The target was an EsaB/YukD family protein from unclassified Bacillota.

Target sequence: MKACQNVIVTLTIGDEQLDVELPAFLPVAEVNARVLEMLRALYPQVYGSCTAIRLYDQGAPIAESRTLASCGIWDGASLQGRAVLE

Starting minibinder: DPNLSPAERAQIYHESRAMTAIIIIRRLIAYLEGLQASGAKPGEVPGGMTEEEIKTTFRNIRNLVEEVKRNLDEKHPLVVEVLRLFKELEKLL

In silico complex, binder last:
Amino acid sequence: MKACQNVIVTLTIGDEQLDVELPAFLPVAEVNARVLEMLRALYPQVYGSCTAIRLYDQGAPIAESRTLASCGIWDGASLQGRAVLE
Amino acid sequence: DPNLSPAERAQIYHESRAMTAIIIIRRLIAYLEGLQASGAKPGEVPGGMTEEEIKTTFRNIRNLVEEVKRNLDEKHPLVVEVLRLFKELEKLL
């Protein structure tokens, strides 16, 4: 049973590059929420007012209804993030 | 650490990248050794890694190993371990 498998990816957002462990088989909407919580905790002065994060793979946004696994995103992948402000 | 120099911050960052490489390489080695022990082929195990997943993970690993080699001294203990594990991984593929 591999349904709870995580992947370790490199996230580039702003001036930061972070290695993060993300659930590979959950909807990306939930992955984005986890990334946001992490960024708010690590960089509250930068991301405290941020309401959402969008993840990108090679310049293309990752659809929130899909999983990282369904998008071919496995250990060692590089992803980009953008803050969404409201 | 707010008092670290830029060179010290870079060193710590690349050491972290090397540790990540070690974790990821060990994960793939463990999976491939399990396949060999069971006699199964990639894609034959329900819930296991497909051939494409293995190929993609290996490509990502190779890129990370090259990054580690470019940014840390070749005698650094983490670099020595990354390279040892990568050679082990190559033998399994």
């Amino acid at each position: 049973m591999k349904a709870c498998q995580n992947v370790i990816v490199t996230l580039t957002i702003g001036d930061e590059q972070l290695d993060v462990e993300l659930p590979a088989f959950l909807p990306v909407a939930e992955v984005n929420a986890r990334v946001l919580e992490m960024l708010r905790a690590l960089y509250p002065q930068v991301y405290g007012s941020c309401t959402a994060i969008r993840l990108y793979d090679q310049g293309a946004p990752i659809a929130e209804s899909r999983t990282l696994a369904s998008c071919g995103i496995w250990d060692g992948a590089s992803l980009q993030g953008r803050a969404v402000l409201e | 650490d707010p008092n670290l120099s830029p060179a010290e911050r870079a060193q710590i960052y690349h050491e972290s990248r090397a540790m990540t490489a070690i974790i990821i390489i060990r994960r793939l080695i463990a999976y491939l050794e399990g396949l060999q022990a069971s006699g199964a082929k990639p894609g034959e195990v329900p819930g296991g890694m497909t051939e494409e997943e293995i190929k993609t993970t290996f490509r990502n690993i190779r890129n990370l190993v090259e990054e580690v080699k470019r940014n840390l001294d070749e005698k650094h203990p983490l670099v020595v371990e990354v390279l040892r594990l990568f050679k082990e991984l190559e033998k399994l593929l």

All structures and binding changes here were predicted by a computational model rather than measured.

Following R27Y/G48I/E53V/T56A, the first trial, the complex showed greatly impaired predicted binding. On the binder's first helix, Arg27 had formed salt bridges with target Glu21 and Asp75, hydrogen-bonded to the Asn6 backbone and rested against Ile8. Tyrosine traded all this for contact with target Lys2. Binder Val53 still met target Trp74, but Ala56 hardly reached it, and Ile48 found no lasting partner. Losing the arginine probably hurt, though its share was not isolated.

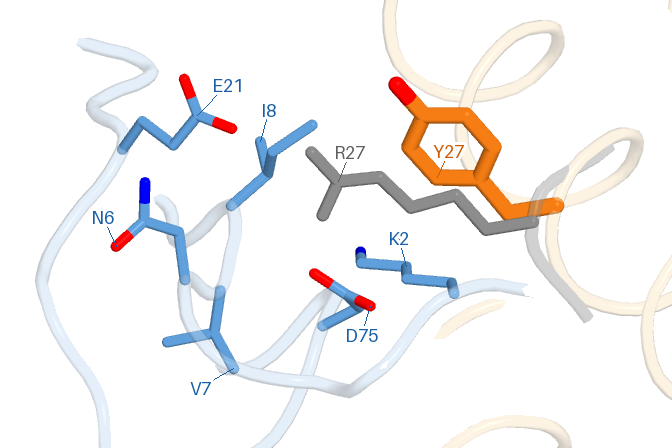
R27Y is shown near target Lys2, Asn6, Ile8, Glu21 and Asp75, with the old side chain gray, the new one orange and target residues blue. Dashes in these pictures mark polar contacts in a single prediction; the text goes by what most predictions agree on, which may be fewer bonds.

When N60D was tried on the starting design, it was predicted to come out far ahead, and it became the running best. On the binder's second helix, Asp60 stayed against target Gly76 but lost asparagine's hydrogen bond to the Asp75 backbone, which hardly explains a gain. Elsewhere, binder Ile23, Tyr31 and Met49 gained contact with target Ile8, Met1 and Trp74, respectively, so the interface as a whole may have settled better.

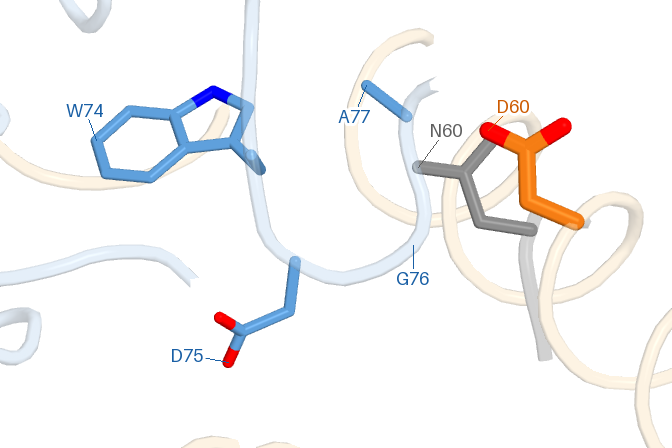
N60D is shown beside target Trp74, Asp75, Gly76 and Ala77.

Judged against the running best, the T57Q variant's predicted hold was neither firmer nor looser, and the change was left out. Binder Thr57 had only skimmed target Trp74 and Asp75, whereas the longer glutamine lay against Asp75 and hydrogen-bonded to its backbone. Binder Leu35 meanwhile lost contact with target Met1. A new hydrogen bond need not help, since its partners must first give up bonds to water.

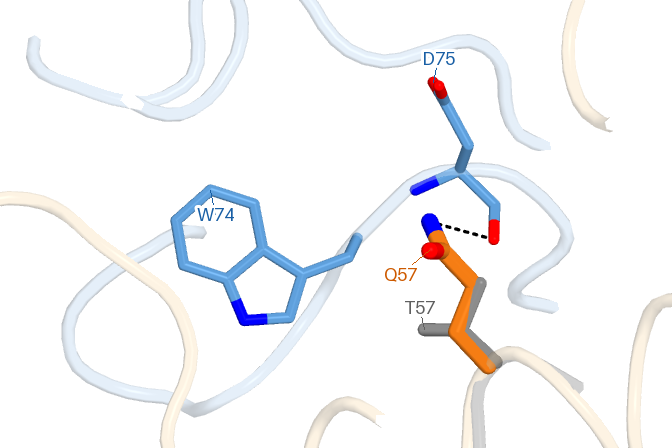
T57Q is shown beside target Trp74 and Asp75.

Following E53I, modelled binding was severely impaired. Glu53, on the binder's second helix, had lain against target Gly72 and Trp74 while hydrogen-bonding to the tryptophan. Isoleucine kept both neighbours, but its hydrocarbon side chain could not make that bond. This suggested that the position needed a polar group, even beside a large aromatic ring.

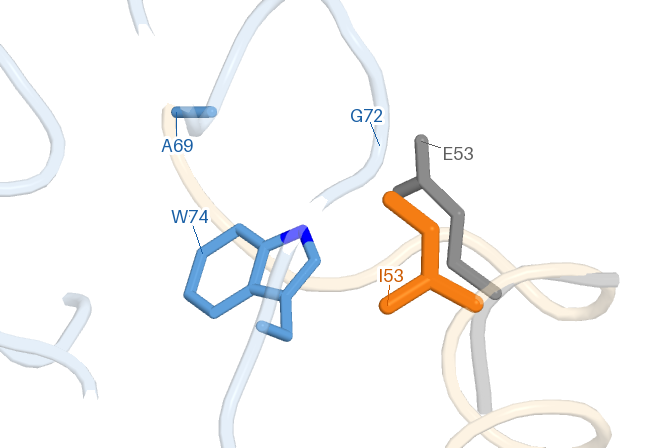
E53I is shown with target Ala69, Gly72 and Trp74.

When Y13Q/R27Q/Y31W/L35R was tested, it was predicted to fall far behind the running best. No reliable bound arrangement emerged, leaving the new contacts unknown. Previously, binder Tyr13 had grazed target Gln17, while binder Tyr31 and Leu35 had covered the target's N-terminus. Neutral glutamine could not replace the salt bridges of binder Arg27, a plausible but unisolated cause.

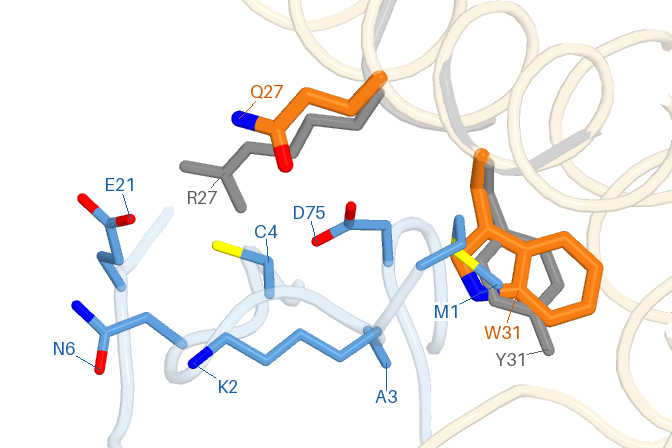
R27Q and Y31W are overlaid on the earlier pose, near target Met1, Lys2, Ala3, Asn6, Glu21 and Asp75.

The E53N variant's computed hold was about as firm as that of the running best, so binder Glu53 stayed. Asparagine gave up target Gly72 but still touched Trp74 and hydrogen-bonded to it. Set beside the isoleucine result, this implied that the hydrogen bond mattered more than negative charge or reach.

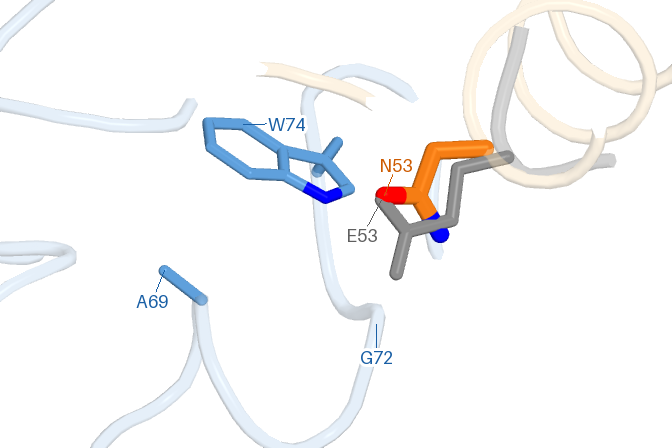
E53N is shown with target Ala69, Gly72 and Trp74.

Following I24F, the complex showed much poorer predicted binding, and the binder could not be placed with certainty. Ile24, on its first helix, had nestled against target Ile8 and Asp75. A rigid phenyl ring was probably too bulky for that space, although it was also hydrophobic.

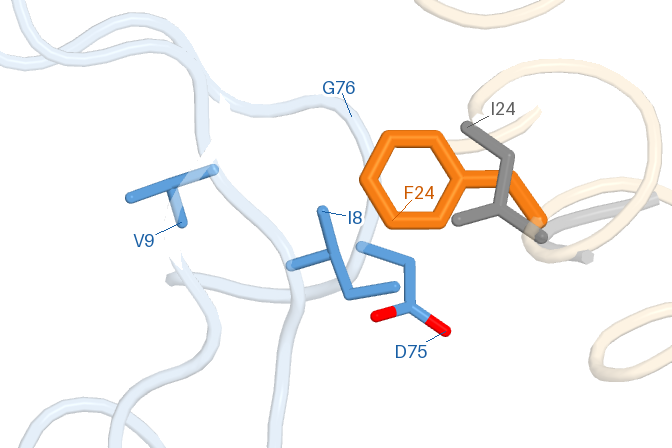
I24F is overlaid on the earlier pose, near target Ile8, Val9, Asp75 and Gly76.

Tested next, M49E came out behind the running best in the prediction. Like methionine, glutamate at this binder loop position lay against target Trp74, but binder Tyr31 and Leu35 both lost contact with target Met1. A carboxylate, which prefers water, probably suited the tryptophan's surface less well than a flexible, nonpolar chain.

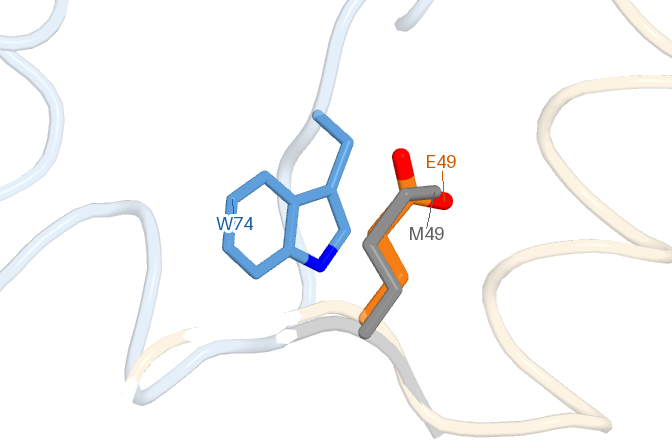
M49E is shown beside target Trp74.

Judged against the running best, the L35V variant's predicted hold was looser. Leu35, late in the binder's first helix, had leaned on target Met1, which the shorter valine scarcely reached. That contact had disappeared without a net cost in the T57Q variant, so valine's poorer fit to a helix may also have contributed.

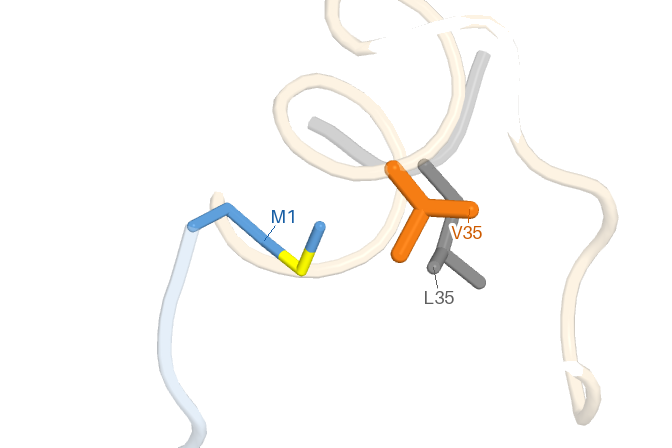
L35V is shown beside target Met1.

Following Y13K/A21L/P46E/E53D, the complex showed improved predicted binding, and these changes joined N60D in the running best. Binder Lys13 hydrogen-bonded to target Gln17, which tyrosine had only brushed. Binder Asp53 let go of target Gly72 but kept its contact and hydrogen bond with Trp74. Binder positions 21 and 46 had no steady partner before or after.

Elsewhere, binder Arg17 gained a hydrogen bond to target Gln17, and binder Leu64 reached target Gly76. In exchange, binder Thr20 lost its hydrogen bond to target Asp19, and binder Ile23 and Leu35 eased away from target Ile8 and Met1, respectively. No single change could be credited.

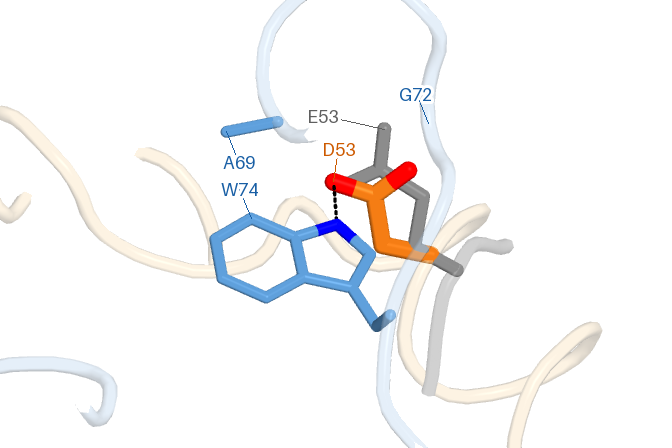
E53D is shown with target Ala69, Gly72 and Trp74.

When R17Y/L35F/G48S/D60P was tested, it was predicted to trail the running best by a wide margin, with no dependable bound structure. Binder Arg17 had hydrogen-bonded to target Thr10 and Gln17 and formed a salt bridge with Asp19, a network tyrosine could not reproduce. Proline, lacking a backbone NH, may also have distorted the second helix opposite target Gly76. Binder Leu35 and Gly48 had been marginal contacts, making them less likely culprits.

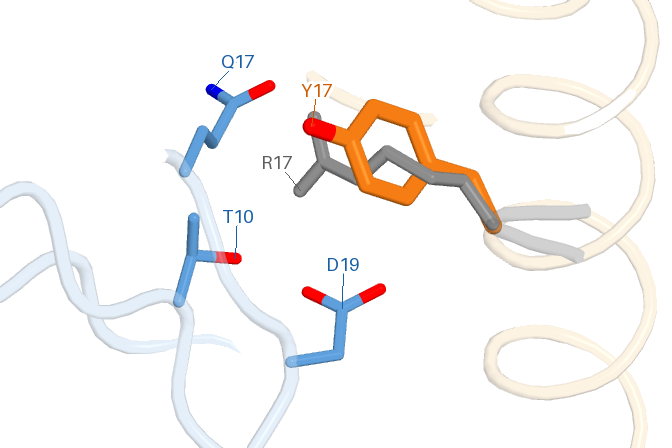
R17Y is overlaid on the earlier pose, near target Thr10, Gln17 and Asp19.

The Y31T variant's modelled hold was neither firmer nor looser than that of the running best, and it was not adopted. Binder Tyr31 had covered target Met1 and Ala3, whereas the small threonine made no lasting contact. The ring's contact with the target's N-terminus therefore appeared dispensable.

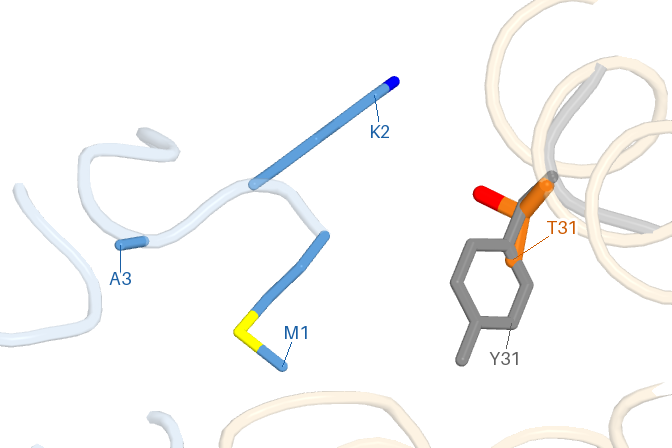
Y31T is shown with target Met1, Lys2 and Ala3.

Following I24L/S38D/R59Y/D60I, predicted binding fell sharply. Binder Leu24 still met target Ile8 and Asp75, and binder Ile60 still met target Gly76. Binder position 38 stayed out of contact, and Tyr59 lost arginine's faint touch on target Gln58. Farther off, binder Arg17 lost its hydrogen bonds to target Thr10 and Gln17, and binder Leu64 left Gly76. New shapes at the core may have disturbed the fit, though the responsible change remained unclear.

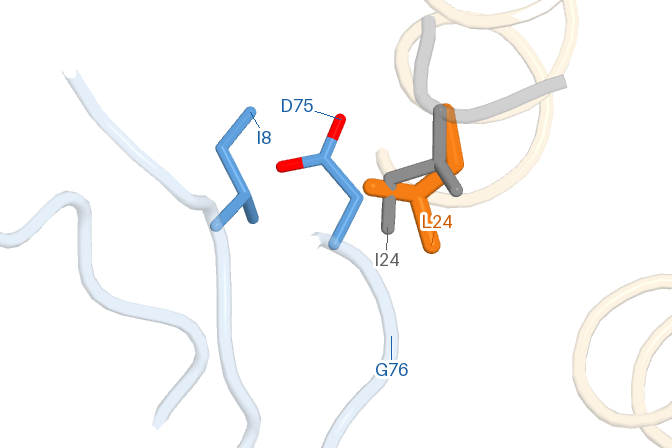
I24L is shown with target Ile8, Asp75 and Gly76.

On testing, K13Y/Y31E/E46P/D60N was predicted to finish behind the running best. Binder Tyr13 kept the hydrogen bond to target Gln17, while binder Arg17 lost its own and settled against target Asp19. Binder Glu31 left the target's N-terminus, which binder Pro46 just grazed. Binder Asn60 recovered its bond to the target Asp75 backbone. The decline agreed with the earlier preference for aspartate there, but the other changes could have shared in it.

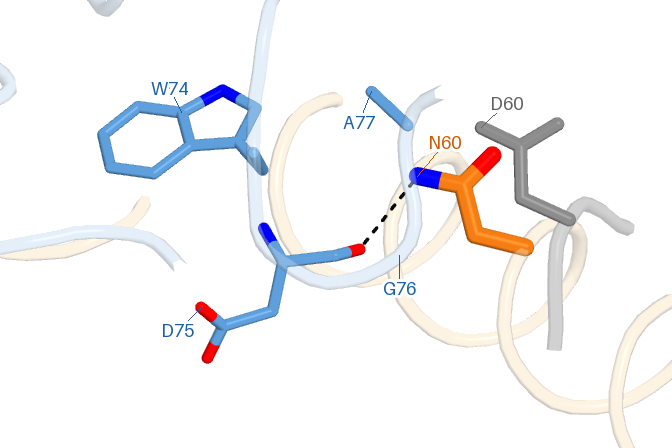
D60N is shown beside target Trp74, Asp75, Gly76 and Ala77.

Judged against the running best, the V45I variant's predicted hold was much the same, so valine stayed. The extra carbon at this binder loop position turned a glancing touch on target Met1 into fuller contact. As with Y31T, coverage of the target's N-terminus seemed to count for little.

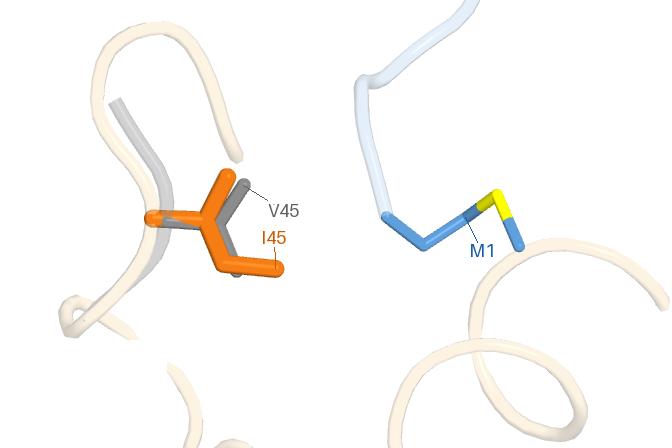
V45I is shown beside target Met1.

Following T20W/L35F/M49R/D53K, the complex showed greatly impaired computed binding, and the binder shifted on the target. Binder Trp20 met target Ile8 where threonine had met Asp19, while binder Phe35 still hardly reached target Met1. Binder Arg49 lay against target Gly72 and Trp74 and hydrogen-bonded to the Ile73 backbone. Binder Lys53 left Trp74 for Gly72 and a salt bridge with target Asp57.

Although the first helix gained other contacts, binder Arg17 lost its bond to target Thr10, and binder Asp60 and Leu64 both left target Gly76. The new interactions apparently could not repay the loss of the old alignment.

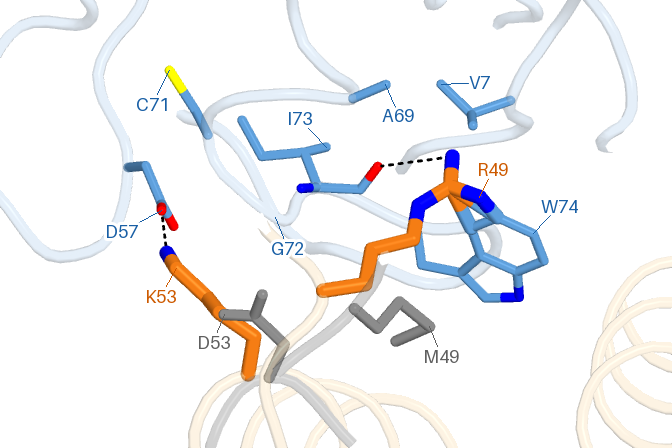
M49R and D53K are shown near target Asp57, Gly72, Ile73 and Trp74, with the old binder overlaid on the new pose.

Tested alone, D53E was predicted to come out level with the running best, so binder Asp53 remained. Glutamate regained target Gly72 and kept the contact and hydrogen bond with Trp74. The two acids thus seemed interchangeable, suggesting that the gain from Y13K/A21L/P46E/E53D owed little to E53D.

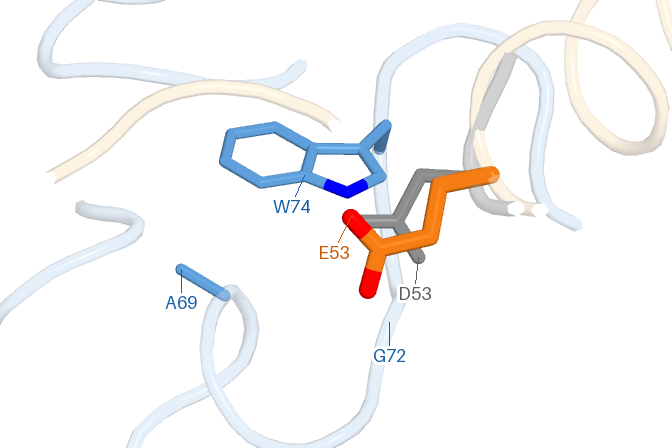
D53E is shown with target Ala69, Gly72 and Trp74.

Against the running best, the I24E/S38G/M49L/L64F variant's predicted hold was far looser, and no trustworthy placement emerged. Binder Ile24 had sat against target Ile8 and Asp75, binder Met49 against target Trp74, and binder Leu64 against target Gly76. Glutamate would have brought a negative charge beside a hydrophobic residue and another acid, a likely penalty. Glycine might also have weakened the first helix, but the effects could not be separated.

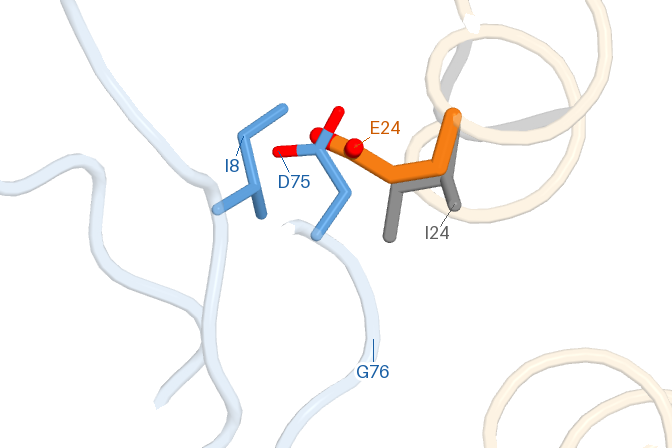
I24E is overlaid on the earlier pose, near target Ile8, Asp75 and Gly76.

The best design overall carried Y13K/A21L/P46E/E53D/N60D. It was predicted to bind far better than the start, with a confidently modelled interface.

Final sequence: DPNLSPAERAQIKHESRAMTLIIIIRRLIAYLEGLQASGAKPGEVEGGMTEEDIKTTFRDIRNLVEEVKRNLDEKHPLVVEVLRLFKELEKLL

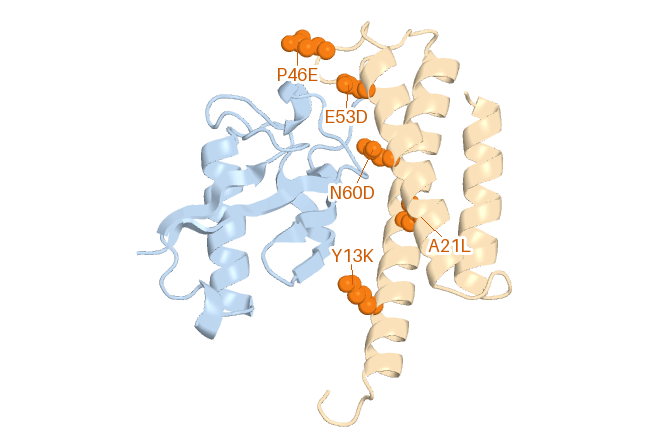
The final complex is shown with the target pale blue, the binder pale orange and side chains that differ from the start as orange spheres.

The predictions favored a first helix with a compact hydrophobic residue between two arginines. Binder Ile24 fitted against target Ile8 and Asp75, binder Arg17 engaged target Thr10, Gln17 and Asp19, and binder Arg27 paired with target Glu21 and Asp75. Both arginines looked important, though they were only replaced alongside other changes. Binder Lys13 and Thr20 added contacts with target Gln17 and Asp19.

At target Trp74, the predictions favored nonpolar methionine at binder position 49 and a hydrogen-bonding aspartate, glutamate or asparagine at 53. Opposite target Gly76, they favored binder Asp60, the clearest single gain, with Leu64 alongside. They disfavored a bulky ring at binder position 24, valine at 35, glutamate at 49 and a purely hydrophobic side chain at 53, while extra contact with the target's N-terminus brought no evident benefit.